# Reading an antibody interface on bacterial acylphosphatase

A small alanine on a loop of bacterial acylphosphatase, our target, touches both chains of the antibody Fv examined here. Around it lie strands that mix arginines, acidic residues and hydrophobic side chains.

Target sequence: MTRALVFVRGRVQGVGFRWWTRARALELGLVGHARNMADGRVEVLAQGSPEAVQALVDLLREDPSTRSRPGRVDSVVVQHHAPREGLDGFLER

Starting design: VH: QVQLVQSGAEVKKPGASVKVSCKASGYTSDDVIIHWVRQAPGQGLEWMGWIDIDTGGTNYAQKVQGRVTMTADTSTSTAYMDLRSLRSDDTAVYYCARGLVTSDDSVWGQGTTVTVSS VL: DIVMTQTPLSLSVTPGQPASISCKSSQSLERFEGVYDLYWYLQKPGQPPQLLIYEASNRASGVPDRFSGSGSGTDFTLKISRVEAEDVGIYYCMQGLEAPPTFGQGTKVEIK

HC and LC mark the antibody's heavy and light chains, and numbering runs sequentially along each chain. Every structure and every effect on binding below is computed rather than measured.

## 1. HC position 101

What happens on swapping HC valine 101 to asparagine, in CDR-H3?

Prediction: Binding is expected to be weaker than in the starting design. HC Val101 rests against the target's loop residues Ala38 and Asp39, while the variant cannot be placed reliably. Asparagine is similar in size but polar, so this spot may prefer a nonpolar surface.

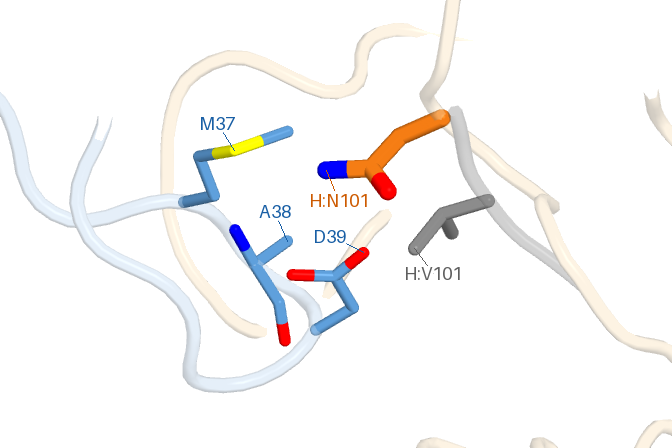
HC valine 101 to asparagine near target Met37, Ala38 and Asp39, with the old side chain gray, the new one orange and target residues blue. The close-ups each come from a single predicted structure, whose polar contacts are dashed; the text goes by what most predictions agree on, which may be fewer bonds.

## 2. HC position 101, LC positions 33 and 97

How does a variant fare with HC valine 101 to leucine, LC glutamate 33 to alanine and LC leucine 97 to valine?

Prediction: The combination is computed to be unfavorable, and its pose is uncertain. Alanine cannot keep the salt bridges that LC Glu33, in CDR-L1, makes with target Arg3 and Arg84. That is a plausible cost, though the other swaps may share the blame.

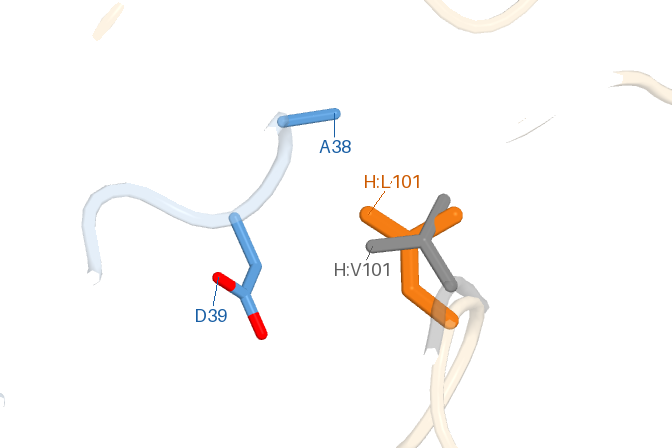
HC valine 101 to leucine, laid onto the earlier design's pose beside target Ala38 and Asp39.

## 3. HC position 102, LC positions 96 and 97

What about HC threonine 102 to serine in CDR-H3, with LC glycine 96 to serine and LC leucine 97 to tyrosine in CDR-L3?

Prediction: Modelled binding is weaker. Beforehand, HC Thr102 leans on target Met37, LC Gly96 grazes target Ala38, and the LC Leu97 backbone hydrogen-bonds to target Arg35. Added bulk might disturb CDR-L3, but there is no dependable structure to check.

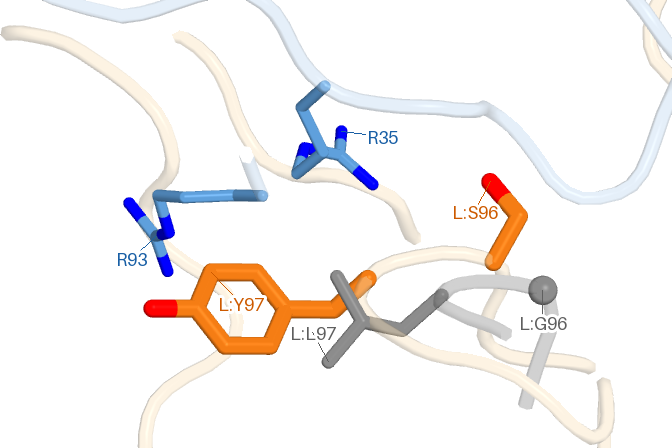
LC leucine 97 to tyrosine and LC glycine 96 to serine, with target Arg35 and Arg93.

## 4. LC position 32

What does LC phenylalanine 32 to threonine do in CDR-L1?

Prediction: This variant is expected to be a weaker binder. The LC Phe32 ring lies against target Leu5 and His81. Threonine is probably too short to cover that surface, although its own contacts remain unresolved.

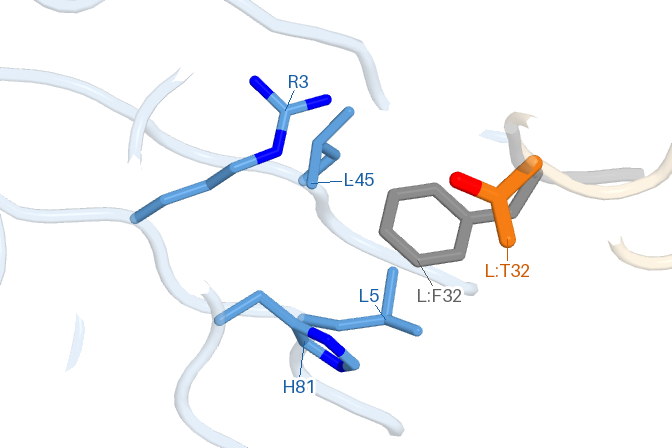
LC phenylalanine 32 to threonine, overlaid on the earlier design's pose near target Arg3, Leu5, Leu45 and His81.

## 5. HC positions 32 and 35, LC position 98

What follows from HC valine 32 to glutamine and HC histidine 35 to asparagine in CDR-H1, plus LC glutamate 98 to aspartate in CDR-L3?

Prediction: Together they are computed to be unfavorable. HC Val32 and His35 originally meet target Arg9 and Asp39 respectively, and LC Glu98 only brushes target Ala38. The variant has no trustworthy pose, so the contacts cannot single out a cause.

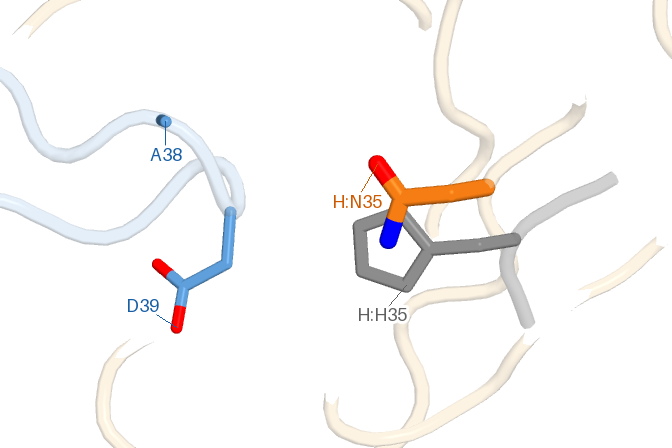
HC histidine 35 to asparagine beside target Ala38 and Asp39.

## 6. LC positions 31, 32 and 37

How does CDR-L1 respond to LC arginine 31 to tyrosine, LC phenylalanine 32 to tyrosine and LC aspartate 37 to alanine?

Prediction: Computed binding is weaker, with the placement left unclear. LC Arg31 forms a salt bridge with target Glu43 that tyrosine cannot replace, whereas LC Asp37 hardly reaches target Arg35. The missing bridge is a reasonable suspect, but a joint result cannot judge each swap.

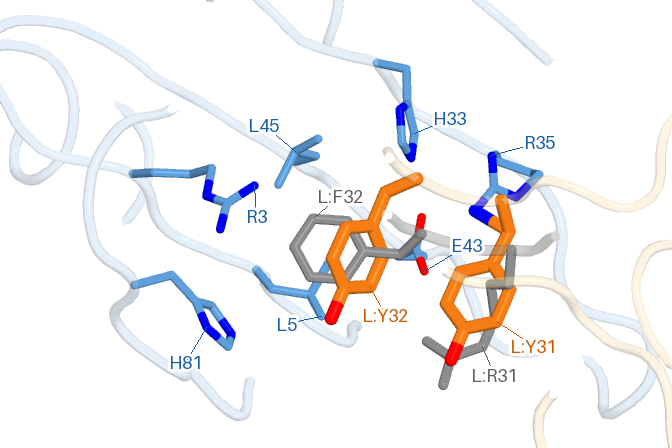
LC phenylalanine 32 to tyrosine and LC arginine 31 to tyrosine, near target Leu5, Arg35, Glu43 and His81.

## 7. LC position 33

Does LC glutamate 33 to aspartate, which keeps the charge, make a difference?

Prediction: Yes, a weaker binder is expected, and the starting design remains the best design so far. LC Glu33 pairs with target Arg3 and Arg84. Aspartate is one carbon shorter and may struggle to reach them, though the variant's geometry is too uncertain to confirm this.

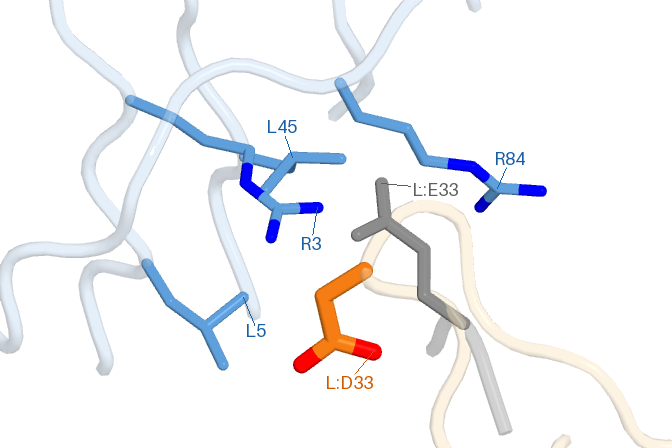
LC glutamate 33 to aspartate, with target Arg3, Leu5, Leu45 and Arg84.

## 8. HC position 55

What is the effect of HC threonine 55 to serine, in CDR-H2?

Prediction: The swap is computed to be favorable and is carried forward. Threonine presses against target Arg72, whereas serine only skims target Arg72 and Asp74. Elsewhere, LC Arg31 gains a backbone hydrogen bond to target Arg93. Dropping a methyl group while keeping the hydroxyl may let the antibody settle more comfortably.

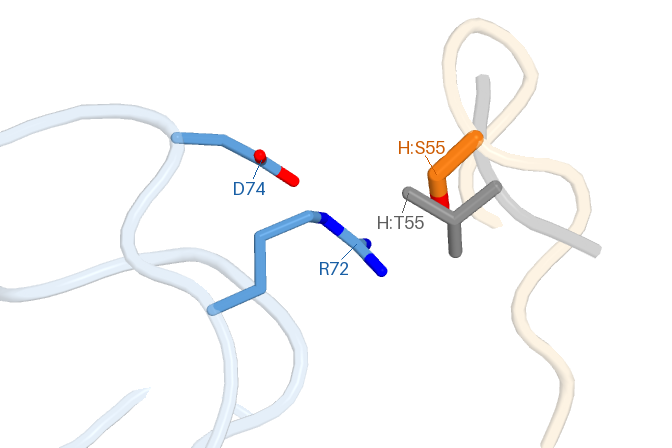
HC threonine 55 to serine beside target Arg72 and Asp74.

## 9. HC position 102

And the same chemistry in CDR-H3, HC threonine 102 to serine?

Prediction: Expected binding is about the same, so threonine stays. In the best design so far it sits against target Phe7 and Met37. Serine makes only glancing contact with target Arg35 and Met37, and LC Arg31 loses its packing against target Glu43. These particular contacts seem to count for little.

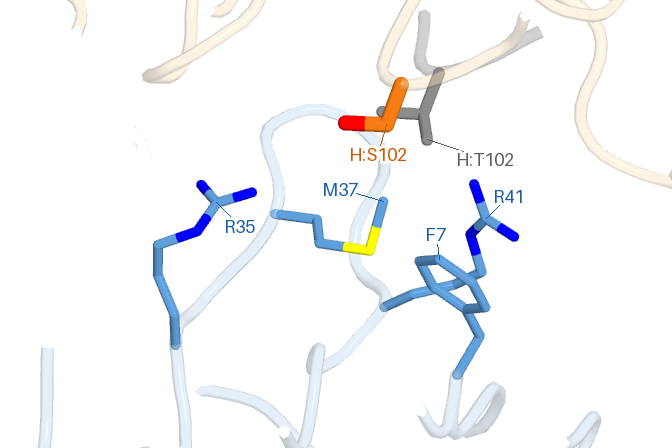
HC threonine 102 to serine among target Phe7, Arg35, Met37 and Arg41.

## 10. LC position 97

Where does LC leucine 97 to glutamine lead?

Prediction: It leads to weaker predicted binding. The backbone hydrogen bond to target Arg35 survives, and HC Thr102 gains a hydrogen bond to target Arg41, but LC Ala99 no longer nestles against target Ala38. Leucine may help shape CDR-L3, even though its own link to the target runs through the backbone.

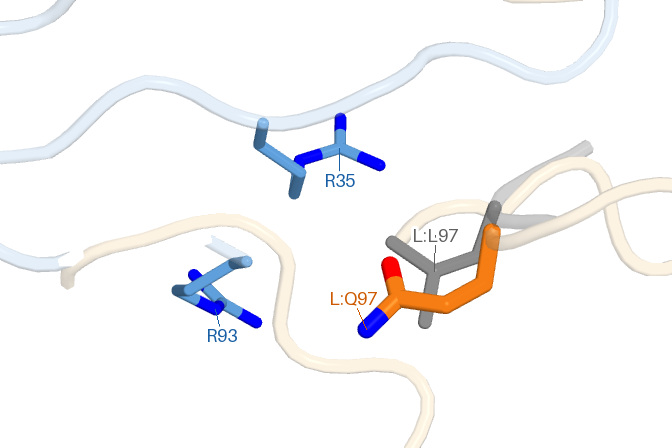
LC leucine 97 to glutamine near target Arg35 and Arg93.

## 11. LC position 32

How does LC phenylalanine 32 to tyrosine fare on its own?

Prediction: This variant is expected to be a stronger binder and becomes the best design so far. The ring keeps its current partners, target Leu5 and Leu45, and adds target His33. Some packing is lost elsewhere, by LC Arg31 against target Glu43 and by LC Glu33 against target Arg84. A ring with a polar tip seems to suit a hydrophobic patch edged by histidine. Variant 6 includes this same swap, a reminder that a group's result need not apply to each member.

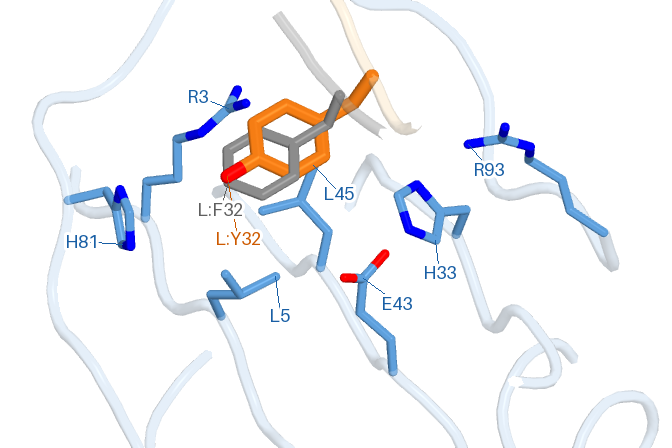
LC phenylalanine 32 to tyrosine, with target Leu5, His33, Leu45 and His81.

## 12. HC position 54

What comes of HC aspartate 54 to glutamate, in CDR-H2?

Prediction: Computed binding is essentially unchanged, and the swap is set aside. Either acid forms a salt bridge with target Arg9, whose long, flexible side chain can probably accommodate both lengths.

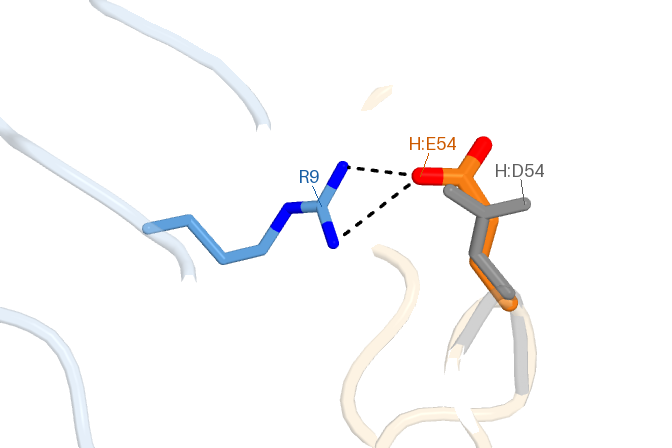
HC aspartate 54 to glutamate beside target Arg9.

## 13. LC position 99

What if the swap is LC alanine 99 to glutamate, in CDR-L3?

Prediction: It is computed to be strongly unfavorable. LC Ala99 fits against target Ala38, and no reliable arrangement emerges with glutamate. The larger side chain probably crowds this loop and may bring negative charge close to target Asp39.

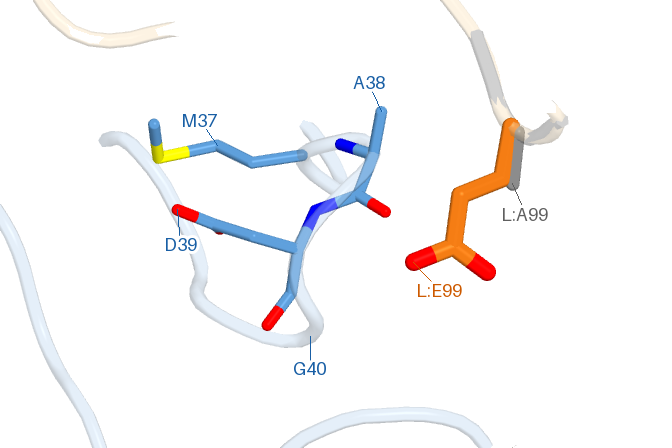
LC alanine 99 to glutamate, placed on the earlier design's pose by target Met37, Ala38, Asp39 and Gly40.

## 14. LC position 31

What does LC arginine 31 to tyrosine do alone?

Prediction: Modelled binding is far weaker. LC Arg31 lies along target Arg35, bridges to target Glu43 and has a backbone hydrogen bond to target Arg93. Tyrosine removes the close approach of two positive charges, but it also gives up the salt bridge, which appears to matter more. Where this variant would sit is unclear.

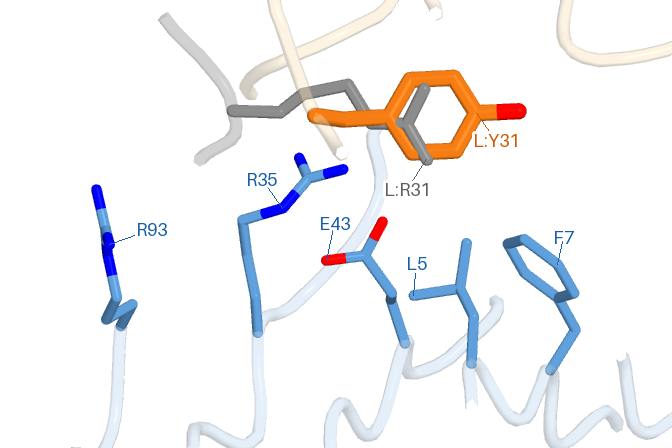
LC arginine 31 to tyrosine near target Arg35, Glu43 and Arg93.

## 15. LC position 31

Is the answer different for LC arginine 31 to phenylalanine?

Prediction: No, a far weaker binder is expected again, with no settled pose. Both rings fare poorly, so tyrosine's hydroxyl is unlikely to be the cause. The likelier problems are the missing charge opposite target Glu43, an awkward fit for a rigid ring, or both.

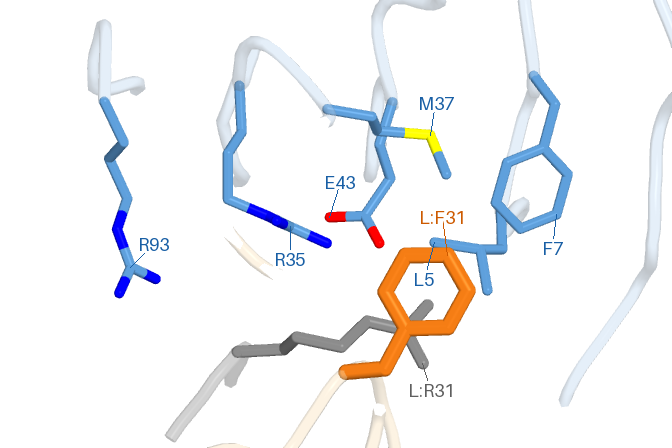
LC arginine 31 to phenylalanine near target Phe7, Arg35, Glu43 and Arg93.

## 16. LC position 32

How does LC tyrosine 32 to leucine compare?

Prediction: Computed binding is much weaker, so tyrosine stays. Leucine keeps contact with target Leu5 but loses target His33 and Leu45. HC Thr102 also slips off target Phe7, although LC Arg31 regains its packing against target Glu43. Together with variant 4, this suggests that the patch calls for the breadth of an aromatic ring, beyond hydrophobicity alone.

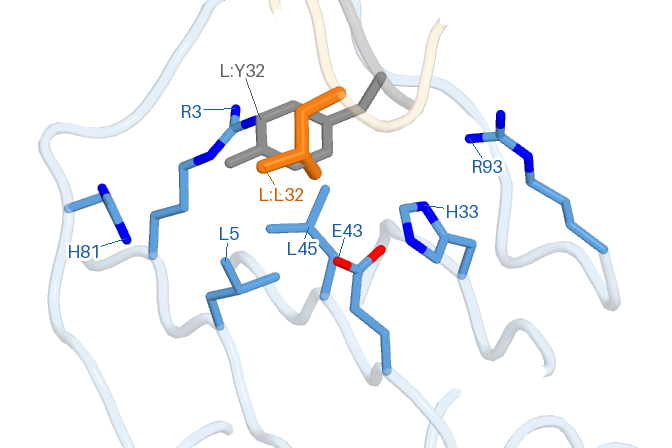
LC tyrosine 32 to leucine, with target Leu5, His33 and Leu45.

## 17. HC position 54, LC positions 30 and 101

What results from HC aspartate 54 to glutamate, joined by LC glutamate 30 to leucine in CDR-L1 and LC proline 101 to isoleucine in CDR-L3?

Prediction: Binding is predicted to be stronger, and all three swaps are kept. HC Glu54 preserves the salt bridge with target Arg9. LC Leu30 only grazes target Arg93, where glutamate has a backbone hydrogen bond, and LC Ile101 touches target Ala38 more lightly than proline does. Meanwhile, HC Val101 gains a backbone hydrogen bond to target Arg41, and LC Arg31 packs against target Glu43 again.

The HC swap is neutral alone in variant 12, so the benefit probably involves one or both LC swaps, perhaps through a small shift of the whole interface.

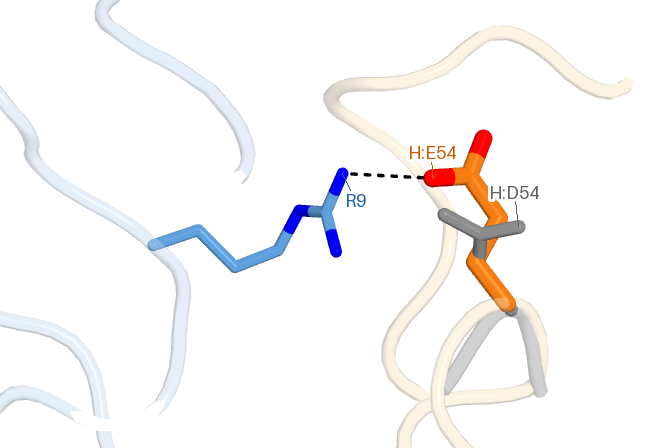
HC aspartate 54 to glutamate, shown with target Arg9.

## The overall best design

Variant 17 is the overall best, with far stronger predicted binding than the starting design. It carries HC aspartate 54 to glutamate, HC threonine 55 to serine, LC glutamate 30 to leucine, LC phenylalanine 32 to tyrosine and LC proline 101 to isoleucine, and its interface is modelled with confidence.

Final design: VH: QVQLVQSGAEVKKPGASVKVSCKASGYTSDDVIIHWVRQAPGQGLEWMGWIDIESGGTNYAQKVQGRVTMTADTSTSTAYMDLRSLRSDDTAVYYCARGLVTSDDSVWGQGTTVTVSS VL: DIVMTQTPLSLSVTPGQPASISCKSSQSLLRYEGVYDLYWYLQKPGQPPQLLIYEASNRASGVPDRFSGSGSGTDFTLKISRVEAEDVGIYYCMQGLEAPITFGQGTKVEIK

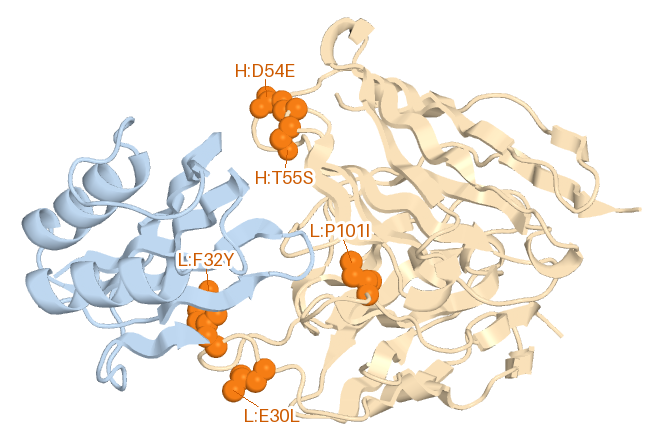
The whole final complex, with the target pale blue, the binder pale orange and side chains that differ from the start as orange spheres.

## What this target wants from a binder

In CDR-L1, the predictions favor a positive, an aromatic and a negative side chain in a row. LC Arg31 pairs with target Glu43, LC Tyr32 covers target Leu5, His33 and Leu45, and LC Glu33 reaches target Arg3.

At the target's Ala38 and Asp39 loop, they favor compact nonpolar residues, LC Ala99 and HC Val101. Nearby, they prefer leucine to glutamine at LC 97, whose backbone bonds to target Arg35. HC Trp50 hydrogen-bonds to the loop's backbone, though no variant tests it.

Target Arg9 is met by two acids, the untested HC Asp52 and either aspartate or glutamate at HC 54. Serine is preferred to threonine at HC 55, while either serves at HC 102.

Above all, the predictions advise against a ring in place of LC Arg31, the loss of the ring at LC 32, and a bulky acid at LC 99. They also disfavor a shorter acid at LC 33 and a polar asparagine at HC 101.